Side-chain swaps in a nanobody designed against a bacterial nucleotidyltransferase domain-containing protein

The target was a bacterial nucleotidyltransferase domain-containing protein, or possibly one domain of it, with the sequence: MNIDELKKRLQPVFKKHNIEKVILFGSFARGEASRRSDIDLILVQNTKLRFLDRYDDVLPSFSRALPEWDVDLLIYTPAELKKISNRHFIRQALKEGKVLYESQ

The starting nanobody, numbered sequentially like the target and not by an antibody scheme, was: QVQLVESGGGLVQAGGSLRLSCAASESFSNIYSVGWFRQAPGPEREFVATIRISSGDTYYRNSVKGRFTISRDNAKNTVYLQMNNMKPEDTAVYYCAAELPSDRNPGEGDLYWGQGTQVTVSS

Predicted structure:
Amino acid sequence: MNIDELKKRLQPVFKKHNIEKVILFGSFARGEASRRSDIDLILVQNTKLRFLDRYDDVLPSFSRALPEWDVDLLIYTPAELKKISNRHFIRQALKEGKVLYESQ
Amino acid sequence: QVQLVESGGGLVQAGGSLRLSCAASESFSNIYSVGWFRQAPGPEREFVATIRISSGDTYYRNSVKGRFTISRDNAKNTVYLQMNNMKPEDTAVYYCAAELPSDRNPGEGDLYWGQGTQVTVSS
């Protein structure tokens, strides 16, 4: 699985779930992934769903798009991402991650 | 306010089973949903499973489907995570988290977290 194939498989998921931005981080972003690595994603979702309900919303679509992969999702709204952007991990992911998707 | 206490962690061999409990200090009529997260060495807790208390609807990360079952006992104000066919990759500190009913859309910072319970899966 390369990054271009990942983008292609996930495009329907991003549109269906009103996802504004997706940042790939972790071993896939560093080019160090194995066949058993998780795909690590920060999803910026424009949603009024409660935090745990966001997982209910997106996980079935990710399972359909990537049945052979496990995904590790961090799901934030745009406002939430702004509030947490100073956390060390979030700063590192935003600086060193790869933007897979960004809507207008 | 709600307090959550996880229990049931321990050492198990690969292929074995454990059942985690998340006991809440509040009646489940005052809890909207409970999720399980886990943290291995690394920067963030990762989602494992969630249950909506009123409906019993459940959702799981892909790697635990068919092996883990989240359930509730409303009379005991307790959520369980039954973990079967365990793998070394399941080794982590497991945390439960609760969302309460509110007139706002709660984010990550609005969850109530337990203190965690260690699960270690040996080969």

All structures and effects on binding described here were computed, not measured.

The first candidate, Arg52Leu/Glu99Ser, underperformed the starting design in silico by a wide margin. In the starting nanobody, Arg52 of CDR2 formed salt bridges with target Asp53 and Asp56, while Glu99 of CDR3 hydrogen-bonded to the backbone of target Phe51 and Leu52. Leucine cannot pair with an acid, and serine has much less reach than glutamate. The variant could not be placed reliably on the target, and either swap may have been responsible.

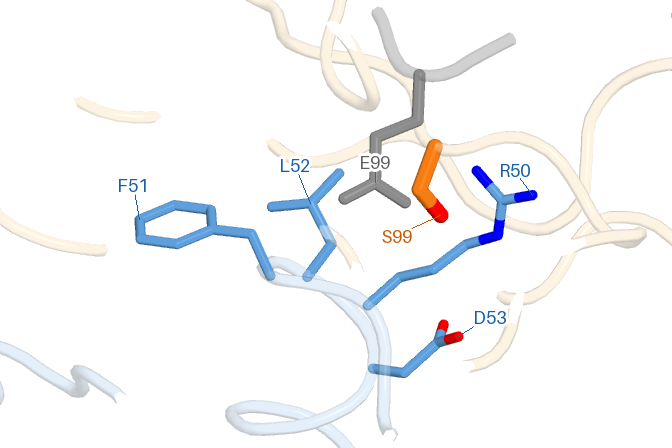
Glu99Ser beside target Arg50, Phe51, Leu52 and Asp53, with the old side chain in gray, the new one in orange and target residues in blue. Only one of the repeated predictions is pictured each time, with dashes for its possible hydrogen bonds; the discussion ignores those that don't recur across predictions.

Ser33Tyr, in CDR1, was strongly disfavored by the calculation. The serine had only grazed target Leu52, and with tyrosine no dependable binding arrangement emerged. The space next to that leucine was probably too tight for an aromatic ring.

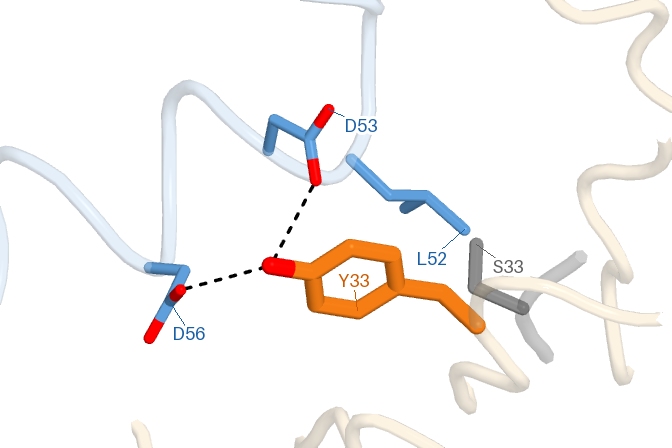
Ser33Tyr with target Leu52, Asp53 and Asp56.

The CDR2 swap Tyr59Asn was expected to help. The tyrosine had rested against target Asp56, whereas asparagine hydrogen-bonded to it and packed against target Leu59. The smaller side chain may have fitted this helical surface more comfortably, even though binder Arg52 lost its salt bridge to Asp56 and binder Tyr32 its packing with Asp53. This candidate became the best design so far.

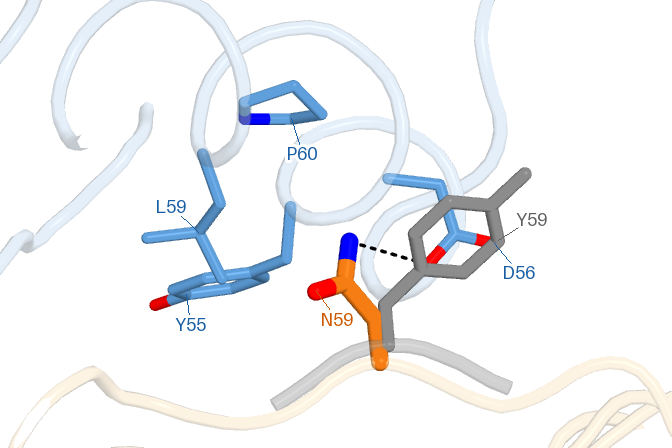
Tyr59Asn with target Tyr55, Asp56, Leu59 and Pro60.

Leu100Thr, in CDR3, outperformed that design in silico and was carried forward. The leucine had engaged target Arg50 only through its backbone, and the threonine made no lasting contact with the target. Binder Tyr32 also lost its hydrogen bond to target Asp53 and binder Pro106 its packing on Arg50, while binder Glu99 was no longer close to the like-charged Asp53. Relief of that repulsion may have contributed, but the contacts offered no clear explanation.

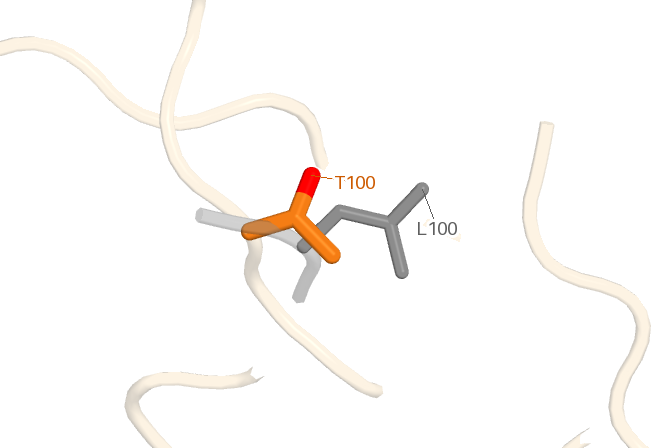
Leu100Thr, with no target residue near enough to be drawn.

The calculation heavily disfavored Ser33Ala/Asn59Tyr. At binder position 33, alanine lay against target Leu52 just as serine now did. The restored tyrosine traded contact with target Leu59 for packing on Asp56 and Pro60. A penalty agreed with the earlier preference for asparagine at this position, but its share could not be separated from that of removing the serine hydroxyl.

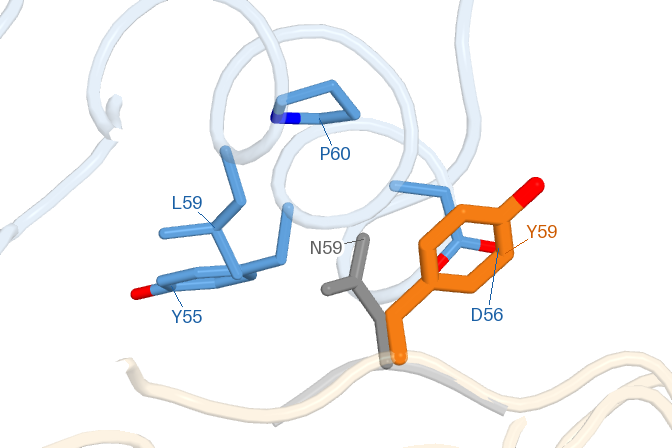
Asn59Tyr with target Tyr55, Asp56, Leu59 and Pro60.

Glu99Asn/Thr100Leu was expected to hurt relative to the best design so far. Asparagine lay against target Arg50 and Leu52 but lacked the glutamate's hydrogen bonds to the backbone of Phe51 and Leu52, and it removed a negative charge from beside the arginine. Neither threonine nor leucine at binder position 100 held a persistent contact. The visible changes pointed to position 99, although the candidate also undid an earlier favorable swap.

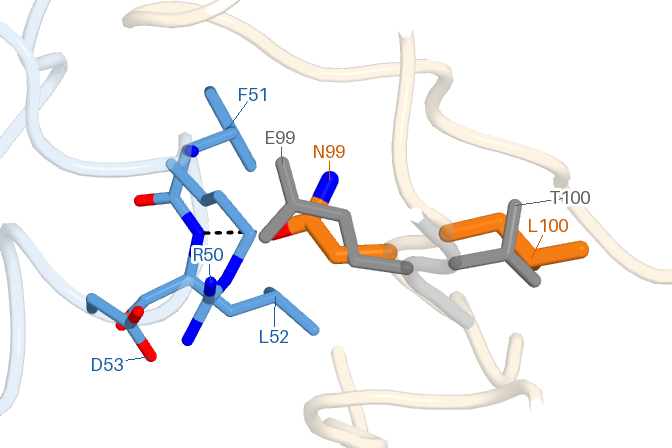
Glu99Asn/Thr100Leu with target Arg50, Phe51, Leu52 and Asp53.

Glu99Asp/Gly109Glu, both in CDR3, was favored by the calculation. The shorter Asp99 gave up the hydrogen bonds to the target backbone and formed a salt bridge with target Arg50. Where glycine had only brushed Arg50, Glu109 reached target Arg87 and formed a salt bridge there. The backbones of binder Thr100, Pro101 and Asp103 also gained hydrogen bonds to Arg50. Matching acids to these arginines plausibly anchored the loop, though neither swap was tested alone. Both were kept in the new best design so far.

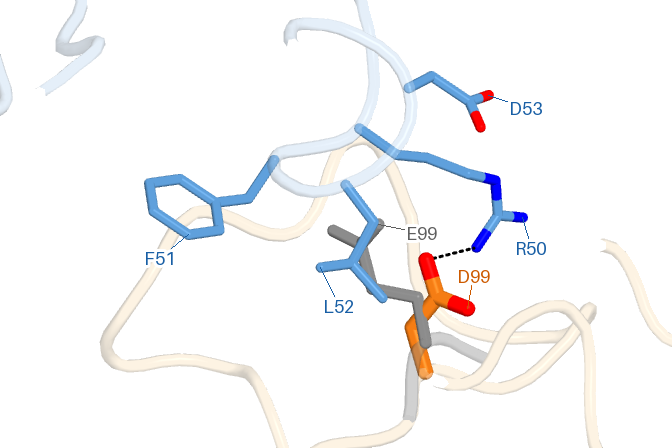
Glu99Asp with target Arg50, Phe51, Leu52 and Asp53.

Tyr32Asn, in CDR1, made no appreciable difference in silico and was not kept. The tyrosine had packed against target Arg50, whereas asparagine made only glancing contact with Arg50 and Asp53. Elsewhere, binder Arg52 regained its salt bridge to target Asp56, but binder Asp99 came close to the like-charged Asp53. Either the ring contributed little or these shifts offset its loss.

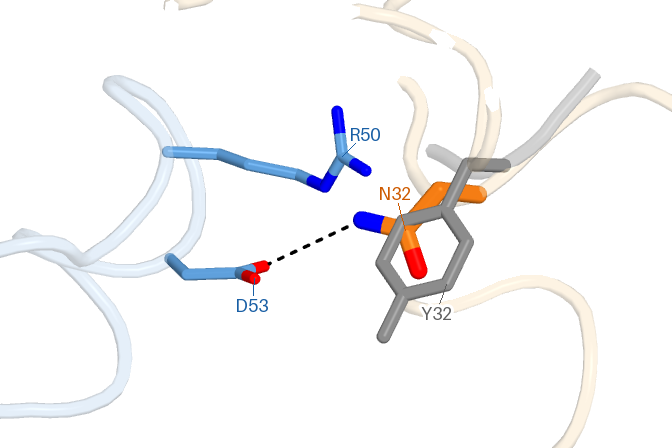
Tyr32Asn with target Arg50 and Asp53.

The calculation neither favored nor disfavored Pro106Asn in CDR3. Like proline, asparagine packed on target Arg50 and kept a backbone-to-backbone hydrogen bond with Phe51. It added a hydrogen bond to the backbone of target Lys48 and another from its own backbone to Arg54, while binder Pro101 and Asp103 lost theirs to Arg50. Gains and losses appeared to cancel, and proline was retained.

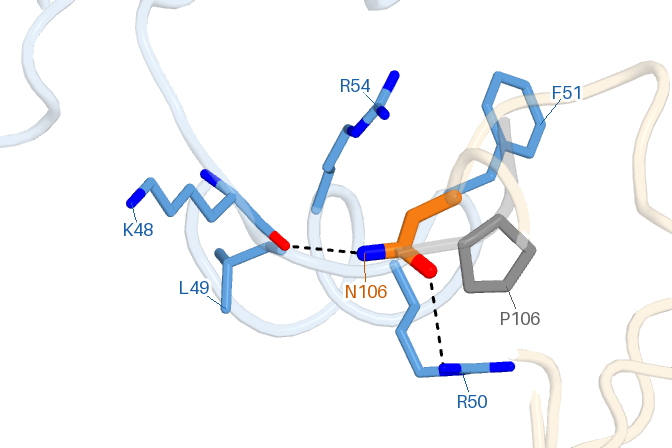
Pro106Asn with target Lys48, Arg50, Phe51 and Arg54.

Arg52Lys/Pro106Arg also performed on a par with the best design so far and was set aside. Lysine kept the salt bridge to target Asp53 and added one to Asp56, suggesting that either basic residue could serve there. Arg106 preserved the backbone bond to target Phe51 and gained one to Arg54, but placed a positive charge near Arg50, which lost its links to binder Asp99 and Asp103. A benefit from one swap could have masked a cost from the other.

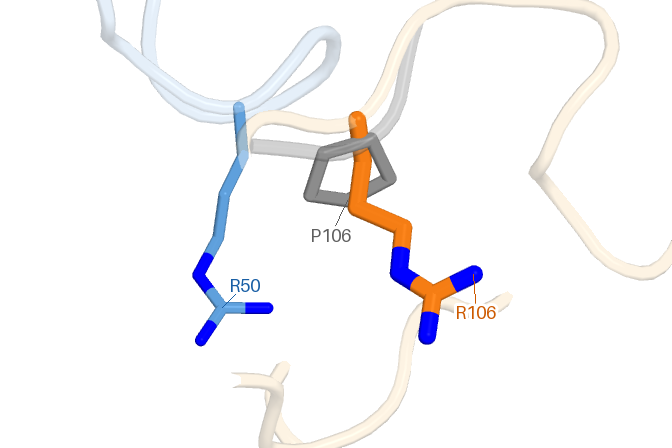
Pro106Arg with target Arg50.

Tyr32Leu was expected neither to help nor to hurt, and tyrosine stayed. Leucine packed against target Arg50 as the ring had, with small rearrangements of CDR3 around that arginine. Together with the asparagine variant, this indicated that binder position 32 did not need an aromatic side chain.

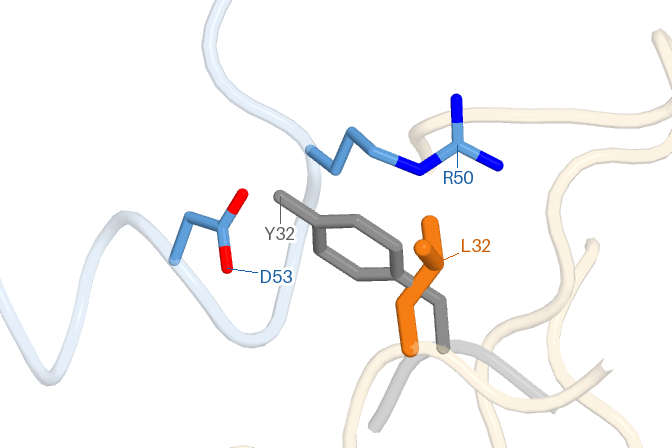
Tyr32Leu with target Arg50 and Asp53.

Gly35Trp/Arg52Tyr underperformed severely in silico. Gly35, in CDR1, had sat just within reach of target Leu52, and Arg52 had paired with target Asp53. The candidate introduced a very large side chain where there had been none and removed the charge facing the aspartate. No trustworthy complex was obtained, so crowding and loss of the salt bridge both remained possible causes.

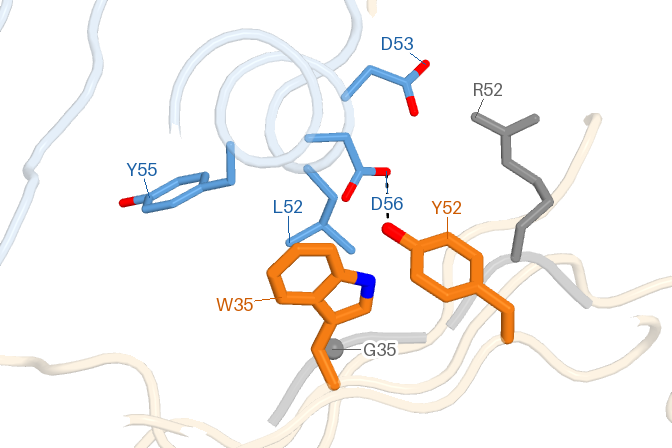
Gly35Trp/Arg52Tyr with target Leu52, Asp53, Tyr55 and Asp56.

Asp99Val was expected to hurt considerably. Valine packed against target Arg50 and Leu52 but could not form the salt bridge. The backbone hydrogen bonds from binder Pro101 and Asp103 to Arg50 disappeared too, as did the contact of binder Asn105 with target Lys48. New contacts elsewhere, including a salt bridge from binder Arg52 to target Asp56, did not compensate. The aspartate thus seemed to help organize CDR3 around the arginine.

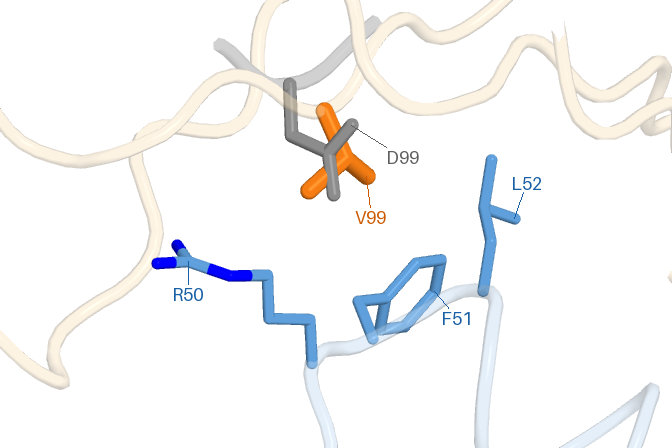
Asp99Val with target Arg50, Phe51 and Leu52.

With Pro106Lys, the computed outcome was essentially unchanged, and the swap was not adopted. Lysine lost the proline's packing on target Arg50 but kept the backbone bond to Phe51. Salt bridges appeared elsewhere, between binder Arg52 and target Asp56 and between binder Glu89 and target Arg36. Every residue tried at binder position 106 preserved the bond to Phe51, which may explain why the side chain mattered so little.

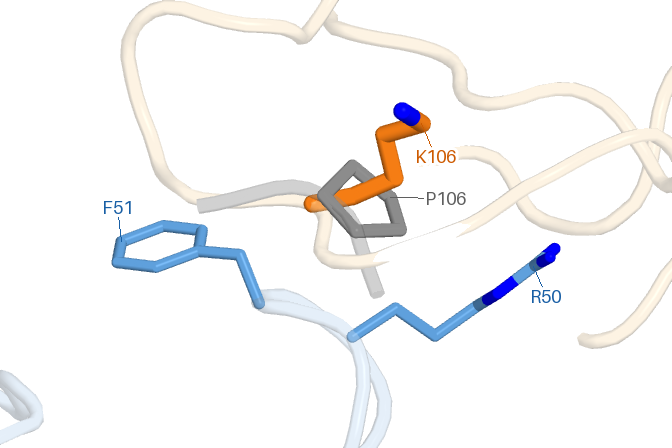
Pro106Lys with target Arg50 and Phe51.

Asp99Asn underperformed the best design so far in silico. Asparagine still lay against target Arg50, but the salt bridge was gone, along with the packing of binder Asn105 on target Lys48 and of binder Glu46 on target Asp72. Because asparagine is nearly the same size and shape as aspartate, this was the clearest evidence that the negative charge itself mattered.

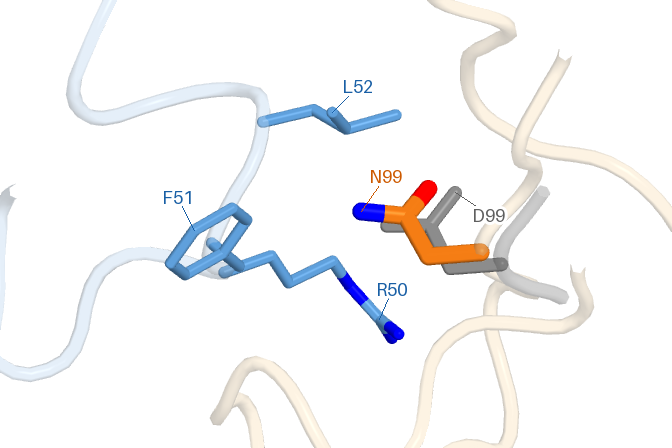
Asp99Asn with target Arg50, Phe51 and Leu52.

The calculation strongly disfavored Asp99Leu. Leucine removed the charge that had paired with target Arg50, and the nanobody no longer settled into a well-defined position. Both hydrophobic replacements therefore cost more than asparagine had, suggesting that polarity was useful here even without a charge.

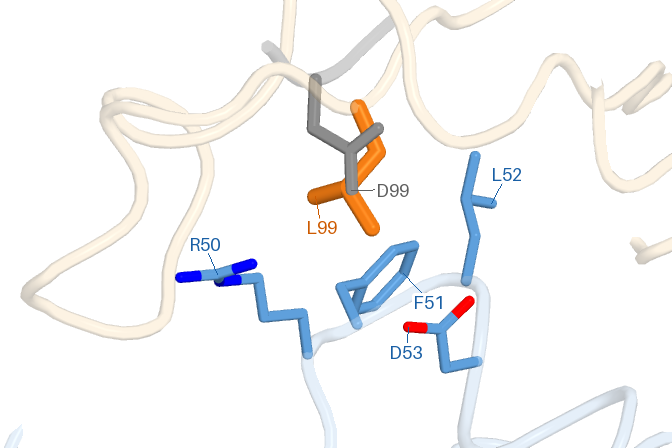
Asp99Leu with target Arg50, Phe51, Leu52 and Asp53.

Asn59Val came out level with the best design so far in the calculation, and asparagine remained. By this stage the asparagine packed on target Leu59 without its earlier hydrogen bond to Asp56, and valine packed on both residues. As valine matched asparagine while tyrosine had fared worse, compact size probably counted for more than hydrogen bonding at this binder position.

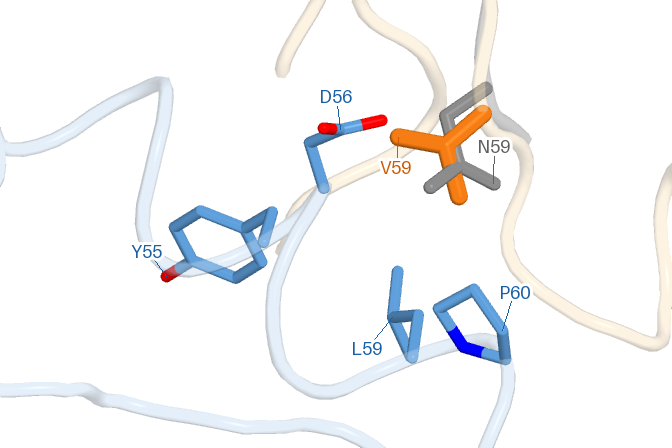
Asn59Val with target Tyr55, Asp56, Leu59 and Pro60.

Gly35Asn was expected to hurt badly. The glycine had made only marginal contact with target Leu52, yet replacing it left the complex without a reliable predicted structure. Even a modest side chain may have crowded the leucine, placed a polar group against it or disturbed the nanobody's own fold.

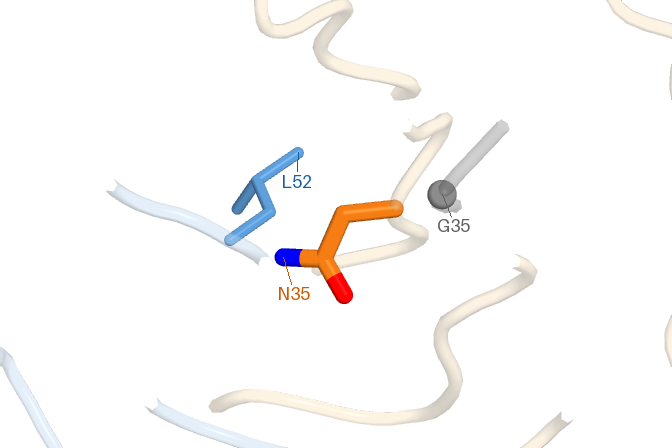
Gly35Asn with target Leu52.

Thr100Leu/Asn105Ser, in CDR3, had no clear effect in silico and was not carried forward. Leucine made the same backbone hydrogen bond to target Arg50 as threonine, while serine replaced the asparagine's packing on target Lys48 with a hydrogen bond to its backbone. The earlier advantage of threonine may have depended on the surrounding loop, or the serine may have offset its loss.

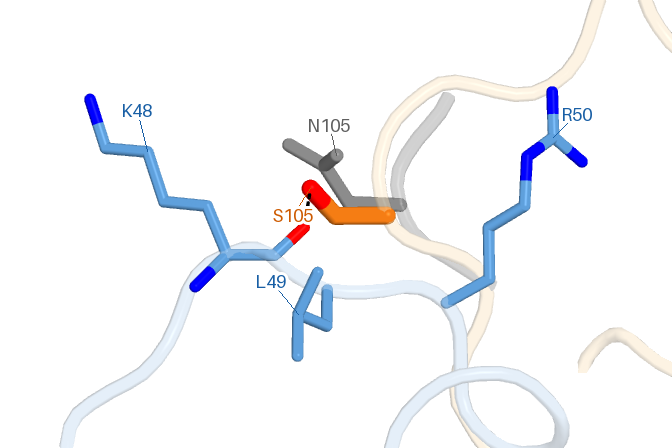
Asn105Ser with target Lys48, Leu49 and Arg50.

The best design overall carried Tyr59Asn/Glu99Asp/Leu100Thr/Gly109Glu. It far outperformed the starting nanobody in silico, and its interface was predicted with confidence. Its sequence was: QVQLVESGGGLVQAGGSLRLSCAASESFSNIYSVGWFRQAPGPEREFVATIRISSGDTNYRNSVKGRFTISRDNAKNTVYLQMNNMKPEDTAVYYCAADTPSDRNPGEEDLYWGQGTQVTVSS

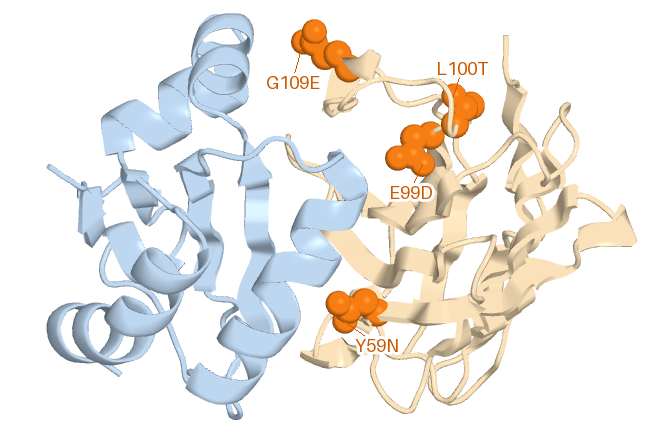
The final complex, with the target in pale blue, the nanobody in pale orange and the side chains that differ from the start as orange spheres.

The predictions favored a binder that met this target's charged residues with opposite charges and left room around its Leu52. The best-supported requirement was an acid at binder position 99, where aspartate paired with target Arg50 amid backbone hydrogen bonds from CDR3. Binder Glu108 and Glu109 engaged target Arg87, although their individual contributions were not isolated. Arginine or lysine at binder position 52 suited target Asp53 and Asp56, and a compact asparagine or valine at position 59 suited target Leu59. Threonine was favored at position 100, for reasons that remained unclear, while positions 32 and 106 accepted varied side chains.

The rest of the modelled interface was never varied. Binder Phe37, Phe47 and Leu111 covered the hydrophobic patch of target Phe51, Leu52, Tyr55 and Leu59, binder Pro43 lay against target Phe89, and binder Arg61 paired with target Asp38 and Asp70. The predictions argued against an uncharged residue at binder position 99, especially a hydrophobic one, against tyrosine at 59, and against enlarging Ser33 or Gly35 next to target Leu52. They also cautioned against removing the positive charge at binder position 52, although that was only tried alongside other swaps.